Student: What is the target?

Tutor: It is neurocalcin homolog isoform X1 from Lineus longissimus, possibly just one domain of it.

Student: And the site, for a 66-residue minibinder? These are the starting sequences.

Target: MGSRLTKRKMGGEGSKISPKDLKDVKANTEFDSKEIKTWYKDFSQSCPEGKLGKKEMAMMFTNLFPDGDPDTFTENVFRTYDTNGDGSVDFREFMIGISVTSRGSFDEKLKWAFELYDQDNNGSISKEEAIDIITAVQKMHGTAEQSPGELVDKMFESFDLNKDGKLSKEEFIEGSRKDPSFTKMLEW

Binder: MLEDLSLFFLQFLKVYKIAEMIVQAYYIYFNRNDSPEKLEKYIKKREEIKKQFDEVDRVLQEKVKQ

This is the structural model for those sequences.
Amino acid sequence: MGSRLTKRKMGGEGSKISPKDLKDVKANTEFDSKEIKTWYKDFSQSCPEGKLGKKEMAMMFTNLFPDGDPDTFTENVFRTYDTNGDGSVDFREFMIGISVTSRGSFDEKLKWAFELYDQDNNGSISKEEAIDIITAVQKMHGTAEQSPGELVDKMFESFDLNKDGKLSKEEFIEGSRKDPSFTKMLEW
Amino acid sequence: MLEDLSLFFLQFLKVYKIAEMIVQAYYIYFNRNDSPEKLEKYIKKREEIKKQFDEVDRVLQEKVKQ
Repeated sequence: MGSRLTKRKMGGEGSKISPKDLKDVKANTEFDSKEIKTWYKDFSQSCPEGKLGKKEMAMMFTNLFPDGDPDTFTENVFRTYDTNGDGSVDFREFMIGISVTSRGSFDEKLKWAFELYDQDNNGSISKEEAIDIITAVQKMHGTAEQSPGELVDKMFESFDLNKDGKLSKEEFIEGSRKDPSFTKMLEW
Repeated sequence: MLEDLSLFFLQFLKVYKIAEMIVQAYYIYFNRNDSPEKLEKYIKKREEIKKQFDEVDRVLQEKVKQ
């Protein structure tokens, strides 16, 4: 019925981004036209079908870290990029993901960090989920040298105000925001 | 060599370094009242990761501008 924003045109064939798609990405990110065109060229070469699948992302991390176990980390990162939940990341979603992690406000970056930890995407993080993702981050190099269990126990002792064994998004953000010296460490 | 990686690979390597820095920030924060030796170990680890992040980001930004 409507042909105006079909993925066939946008994700498809050309090595050149359409003027409409360029305008849309400019409006939704802080990147200029030259940057967007450079990213589009690289994205098109890396994802010739115009979108990134979970399997392709997993292979990338496996190539970067062949001795590690990237599956859990990949699942969580992919979910933060696949904002419409359709199981693939198109160029628009890819650029928004880059923009959030590179140029987002402190609040946007902290929200992304919560989403990275919330494996079930249910709005809360269990101790088990926190241990799993912290372990996954450390095991990308093959071995973990720091005890995630002790860290998670301290985190939940401080942040889990109602003692239900889960951290809501609100508890995580408020706990993380309380100390300016800590919030400074979360800036990149 | 980082210069041999595509922008695509560099971006996801950068994302991984960001995740590492977040984890280390929490290690520093929740051990801030513990032994000075343990805290110093976590601080040095974060500094190492930050240096790696900065190098990845530098290469990525140079490639984007080319």

Tutor: The site is a largely helical surface, rich in aromatic residues and methionines. The binder's first helix makes most of the contacts. All structures and binding changes here are predicted rather than measured. Each variant is compared with the baseline, the best design so far.

Student: Val15Leu in the binder: good idea or bad idea for binding?

Tutor: Neither, really. Predicted binding holds steady. Valine touches the target's Val77 and Trp112. The longer leucine keeps Trp112 and trades Val77 for Tyr81 and Thr101, while binder Phe12 loses Tyr81. The packing seems rearranged without net gain.

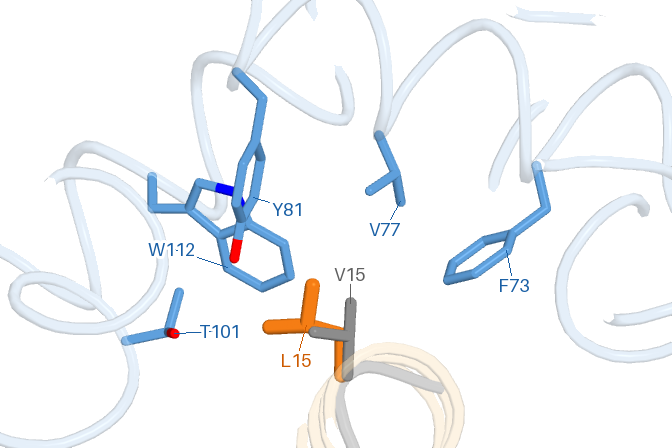
Val15Leu near the target's Val77, Tyr81, Thr101 and Trp112, with the old side chain gray, the new one orange and target residues blue. Only one of the repeated predictions is pictured each time, with dashes for its possible hydrogen bonds; a bond that most other predictions lack is treated as absent in the text.

Student: Are Ala25Leu, Tyr26Asp, Ile28Leu and Val64Ser together harmful or helpful to the complex?

Tutor: Neither; the prediction is roughly neutral. Leu25 adds the target's Leu186, and Leu28 keeps Met185. Asp26 gives up tyrosine's aromatic neighbours and its bond to Ser176, but hydrogen-bonds to Tyr117. Ser64, on the second helix, only grazes target Glu35 and Trp39. Gains may offset losses.

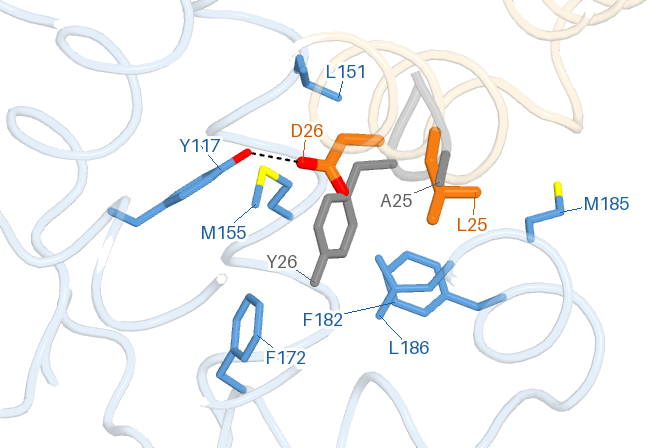
Tyr26Asp and Ala25Leu with the target's Tyr117, Leu151, Met155, Phe182 and Leu186.

Student: Would Phe8Tyr, Leu13Phe, Phe30Tyr and Asp34Gly disrupt binding?

Tutor: Yes, predicted binding is severely disrupted. The variant cannot be placed reliably, so only the old contacts offer clues. Binder Phe8 and Phe30 occupy largely nonpolar surroundings, where an added hydroxyl might fit poorly. Leu13 touches target Phe65, and glycine cannot keep Asp34's salt bridge to target Lys154. No single replacement can be blamed.

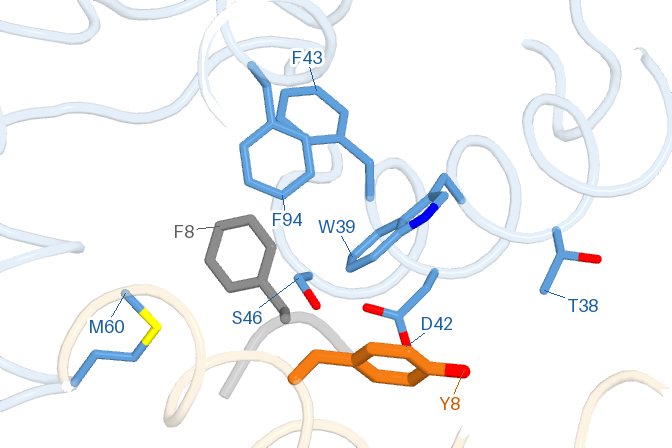
Phe8Tyr, laid onto the earlier design's pose, near the target's Phe43, Met60 and Phe94.

Student: What is your best estimate for Leu7Phe, Lys17Pro, Met21Tyr and Arg46Glu: stronger, weaker or preserved binding?

Tutor: Much weaker, by this estimate, and again the pose is uncertain. In the baseline, Leu7 lies against target Thr38, Trp39 and Asp42, and Arg46 bonds to the backbone of target Met185. Binder Lys17 and Met21 make little contact, but proline tends to break a helix, making it a plausible though unproven cause.

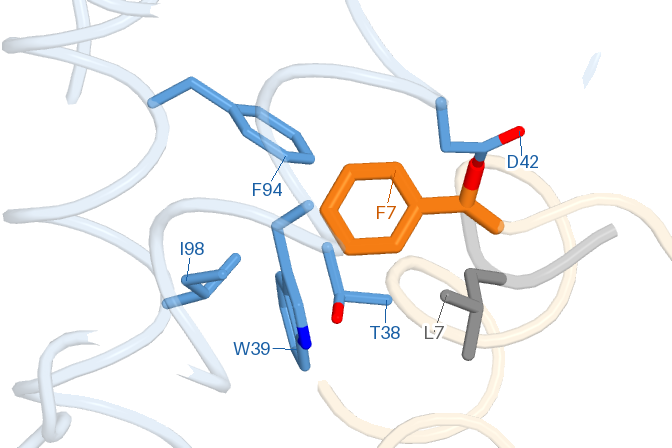
Leu7Phe beside the target's Thr38, Trp39 and Asp42.

Student: Suppose Arg46Tyr were introduced. What would happen to binding?

Tutor: Probably little change, the prediction says. From the second helix, tyrosine keeps arginine's hydrogen bond to the backbone of target Met185, though it loses the packing there. That suggests the positive charge is dispensable.

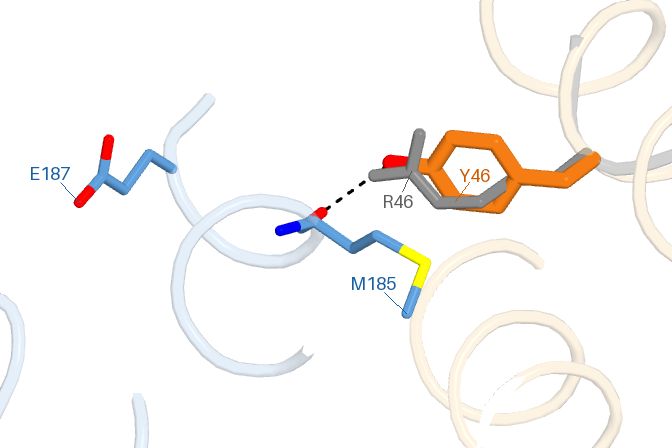
Arg46Tyr beside the target's Met185 and Glu187.

Student: Compare the Phe8Met variant with the baseline: which binds more tightly?

Tutor: The Phe8Met variant is predicted to, and it becomes the baseline. Methionine keeps the target's Phe43, Ser46, Cys47, Met60 and Phe94, along with the backbone bond to Asp42. Contact with Leu52 drops away, while binder Phe9 gains target Asn63. A flexible nonpolar chain may settle into this pocket more easily than a rigid ring.

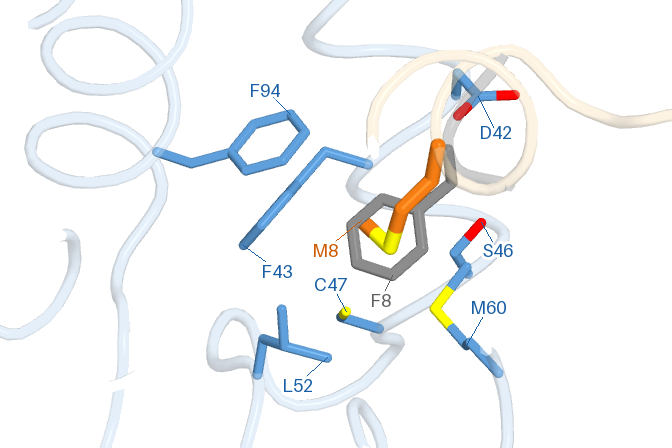
Phe8Met among the target's Phe43, Ser46, Cys47, Leu52, Met60 and Phe94.

Student: Leu5Arg, Leu7Phe, Lys14Val and Ile18Val: good idea or bad idea?

Tutor: Bad idea; predicted binding drops sharply. Position 5 has little contact either way. Phe7 loses the target's Thr38 and the backbone bond to Asp42. Val14 touches Ser102 but cannot hydrogen-bond to it as lysine does, and the shorter Val18 loses Trp112. Binder Gln11 also loses its bond to target Tyr81. These losses may add up.

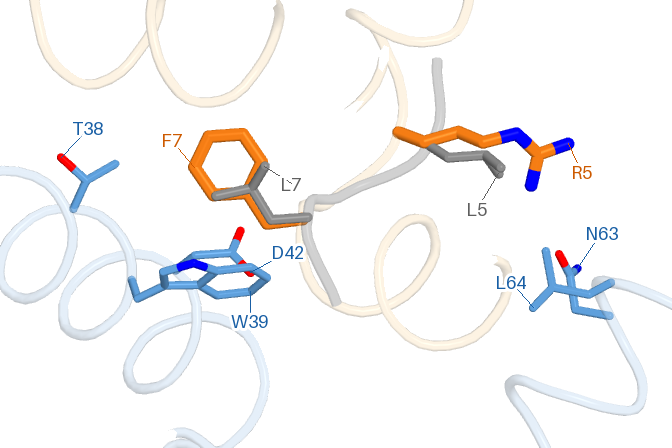
Leu7Phe and Leu5Arg with the target's Thr38, Trp39, Asp42, Asn63 and Leu64.

Student: Is Phe9Leu harmful or helpful?

Tutor: Neither, as modelled. Leucine keeps the target's Met60 and Leu64 and lets go of Asn63, while binder Leu13 gains Leu64. This patch apparently accepts a nonpolar side chain with or without a ring. Phe9 stays.

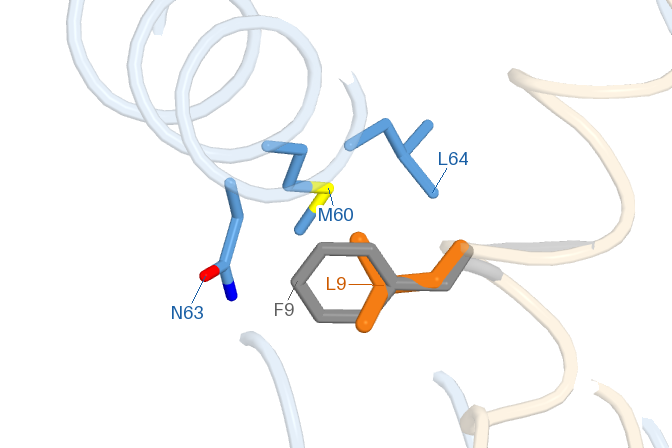
Phe9Leu beside the target's Met60, Asn63 and Leu64.

Student: Would Val15Leu, Ile22His, Tyr26Phe and Gln61Glu disrupt binding?

Tutor: No, they enhance predicted binding, and all four enter the baseline. Leu15 again trades the target's Val77 for Tyr81 and Thr101. His22 keeps isoleucine's contact with Trp188 and adds hydrogen bonds to Tyr117 and the Leu186 backbone. Phe26 loses the Ser176 bond and some aromatic neighbours but keeps Leu151, Met155 and Phe182. Glu61 forms a salt bridge with target Arg103, despite the like charge of Glu35 nearby. The new polar pairings may help, but the credit belongs to the group; Val15Leu alone looks neutral on the starting design.

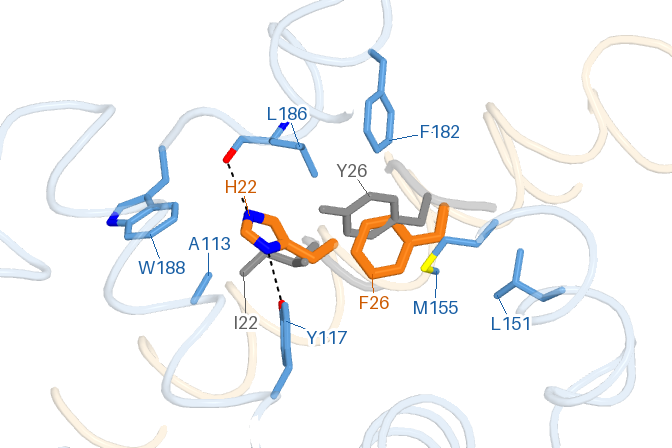
Tyr26Phe and Ile22His with the target's Tyr117, Leu151, Met155, Phe182, Leu186 and Trp188.

Student: By your best estimate, does His22Arg strengthen, weaken or preserve binding?

Tutor: It preserves it, by this estimate. Arginine touches the target's Ala113 and Leu186 but loses Trp188 and histidine's hydrogen bonds. The contacts don't explain why that costs so little, and it cautions against crediting those bonds with the previous gain.

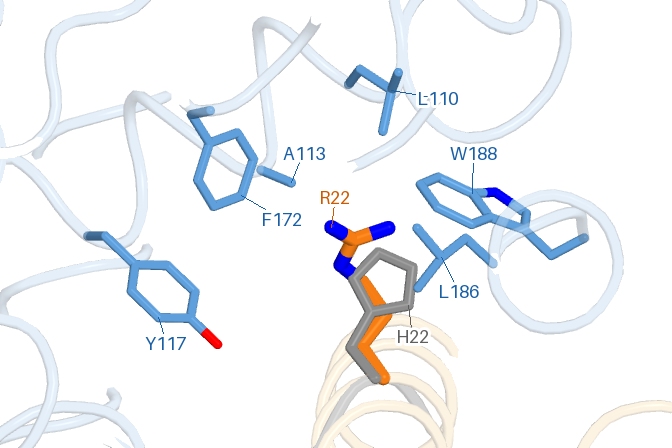
His22Arg near the target's Ala113, Tyr117, Leu186 and Trp188.

Student: Suppose Tyr27Lys, Ile28Glu, Tyr29Asp and Phe30Arg were introduced. What then?

Tutor: Predicted binding weakens greatly. Lys27 and Arg30 form salt bridges with the target's Glu145 and Glu150, but give up Tyr27's bonds to Gln138 and Gln146 and Phe30's packing against Met155 and Phe159. Glu28 swaps target Met185 for a bond to Ser181, and Asp29 leaves Phe182 while facing the like charge of Asp179. Salt bridges seem poor compensation for so much nonpolar contact.

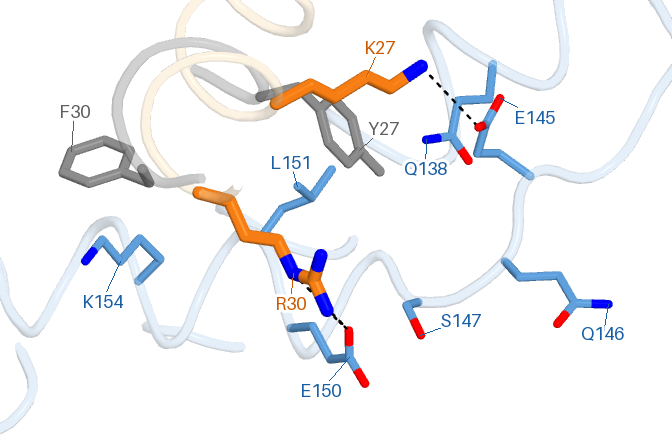
Phe30Arg and Tyr27Lys with the target's Gln138, Glu145, Glu150, Leu151 and Lys154.

Student: Which binds more tightly, the Tyr29Leu variant or the baseline?

Tutor: Neither; they look equivalent in the prediction. Leucine loses tyrosine's hydrogen bond to target Asp179, but keeps Phe182 and adds Phe159. Binder Arg32 pairs with Asp179 instead, which may compensate.

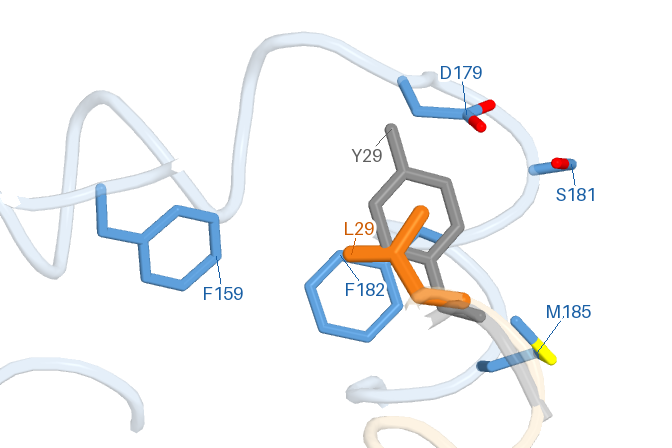
Tyr29Leu near the target's Phe159, Asp179 and Phe182.

Student: Lys17Leu: good idea or bad idea?

Tutor: Neither, really. Computed binding holds steady. Lysine only brushes target His141, and leucine finds no lasting partner, so extra hydrophobicity seems to buy nothing here.

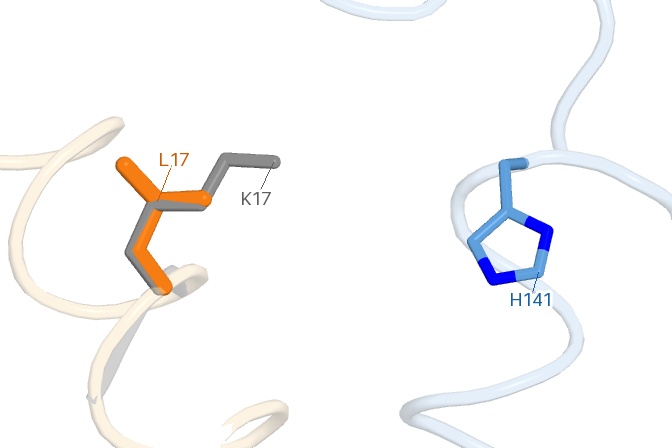
Lys17Leu near the target's His141.

Student: Is Lys17Ser harmful or helpful?

Tutor: It is predicted to be roughly neutral. Serine has no lasting target contact either. As with leucine, binder Tyr16 loses its bond to the backbone of target Val137, at no evident cost. The side chain at 17 appears to contribute little.

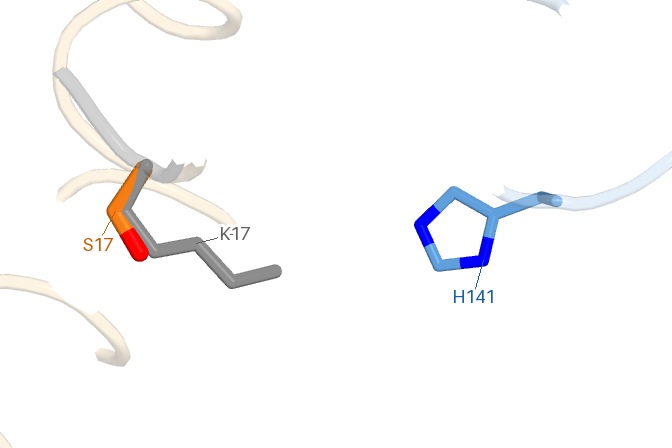
Lys17Ser near the target's His141.

Student: Would Leu7Trp, Tyr16Val, Phe26Tyr and Tyr27Lys disrupt binding?

Tutor: Yes, modelled binding is weaker. Trp7 keeps leucine's contacts, and Tyr26 bonds to target Tyr117 while binder His22 loses that bond. Val16 retains nonpolar neighbours but loses tyrosine's bonds to target His141 and the Val137 backbone. Lys27 pairs with target Glu145 at the expense of Gln138, Gln146 and Leu151. Removing those tyrosines is a plausible cause, though neither change is isolated.

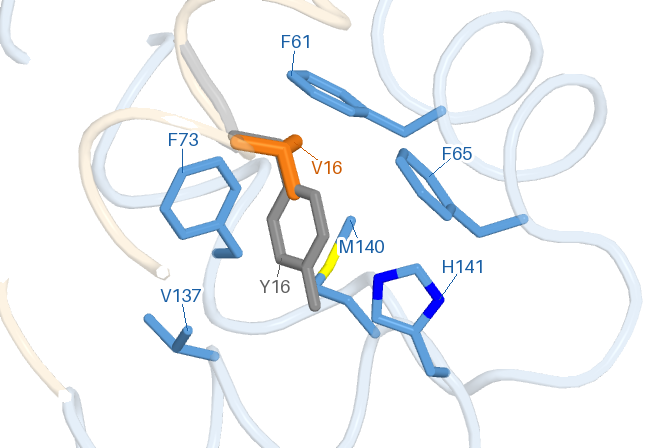
Tyr16Val among the target's Phe61, Phe65, Phe73, Val137, Met140 and His141.

Student: Which design is best overall?

Tutor: The one carrying Phe8Met, Val15Leu, Ile22His, Tyr26Phe and Gln61Glu. It is predicted to bind far better than the start, with a confidently modelled interface.

Final binder: MLEDLSLMFLQFLKLYKIAEMHVQAFYIYFNRNDSPEKLEKYIKKREEIKKQFDEVDRVLEEKVKQ

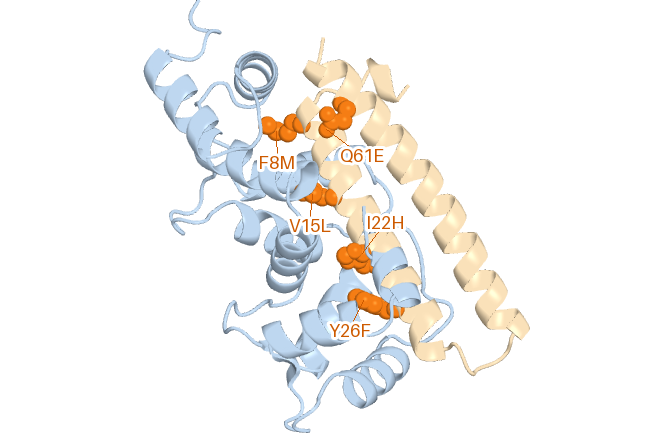
The final complex, with the target pale blue, the binder pale orange and side chains that differ from the start as orange spheres.

Student: So what does this target want from a binder?

Tutor: The predictions favor a long helix with nonpolar side chains at binder positions 7, 8, 9, 12, 15, 26 and 30. Methionine at 8 is the only gain traced to a single replacement. Tyr16 and Tyr27 combine packing with hydrogen bonds, while Gln11, Lys14, Asp34 and Glu61 supply polar links. Leu15, His22, Phe26 and Glu61 are favored as a set. Positions 9, 15, 22, 29 and 46 each accept an alternative, and 17 takes leucine or serine.

The warnings all come from combined replacements, so they are less certain. The predictions argue against proline within the first helix, charges across positions 27 to 30, added hydroxyls at 8 and 30, and shrinking the side chains at 14, 16 and 18.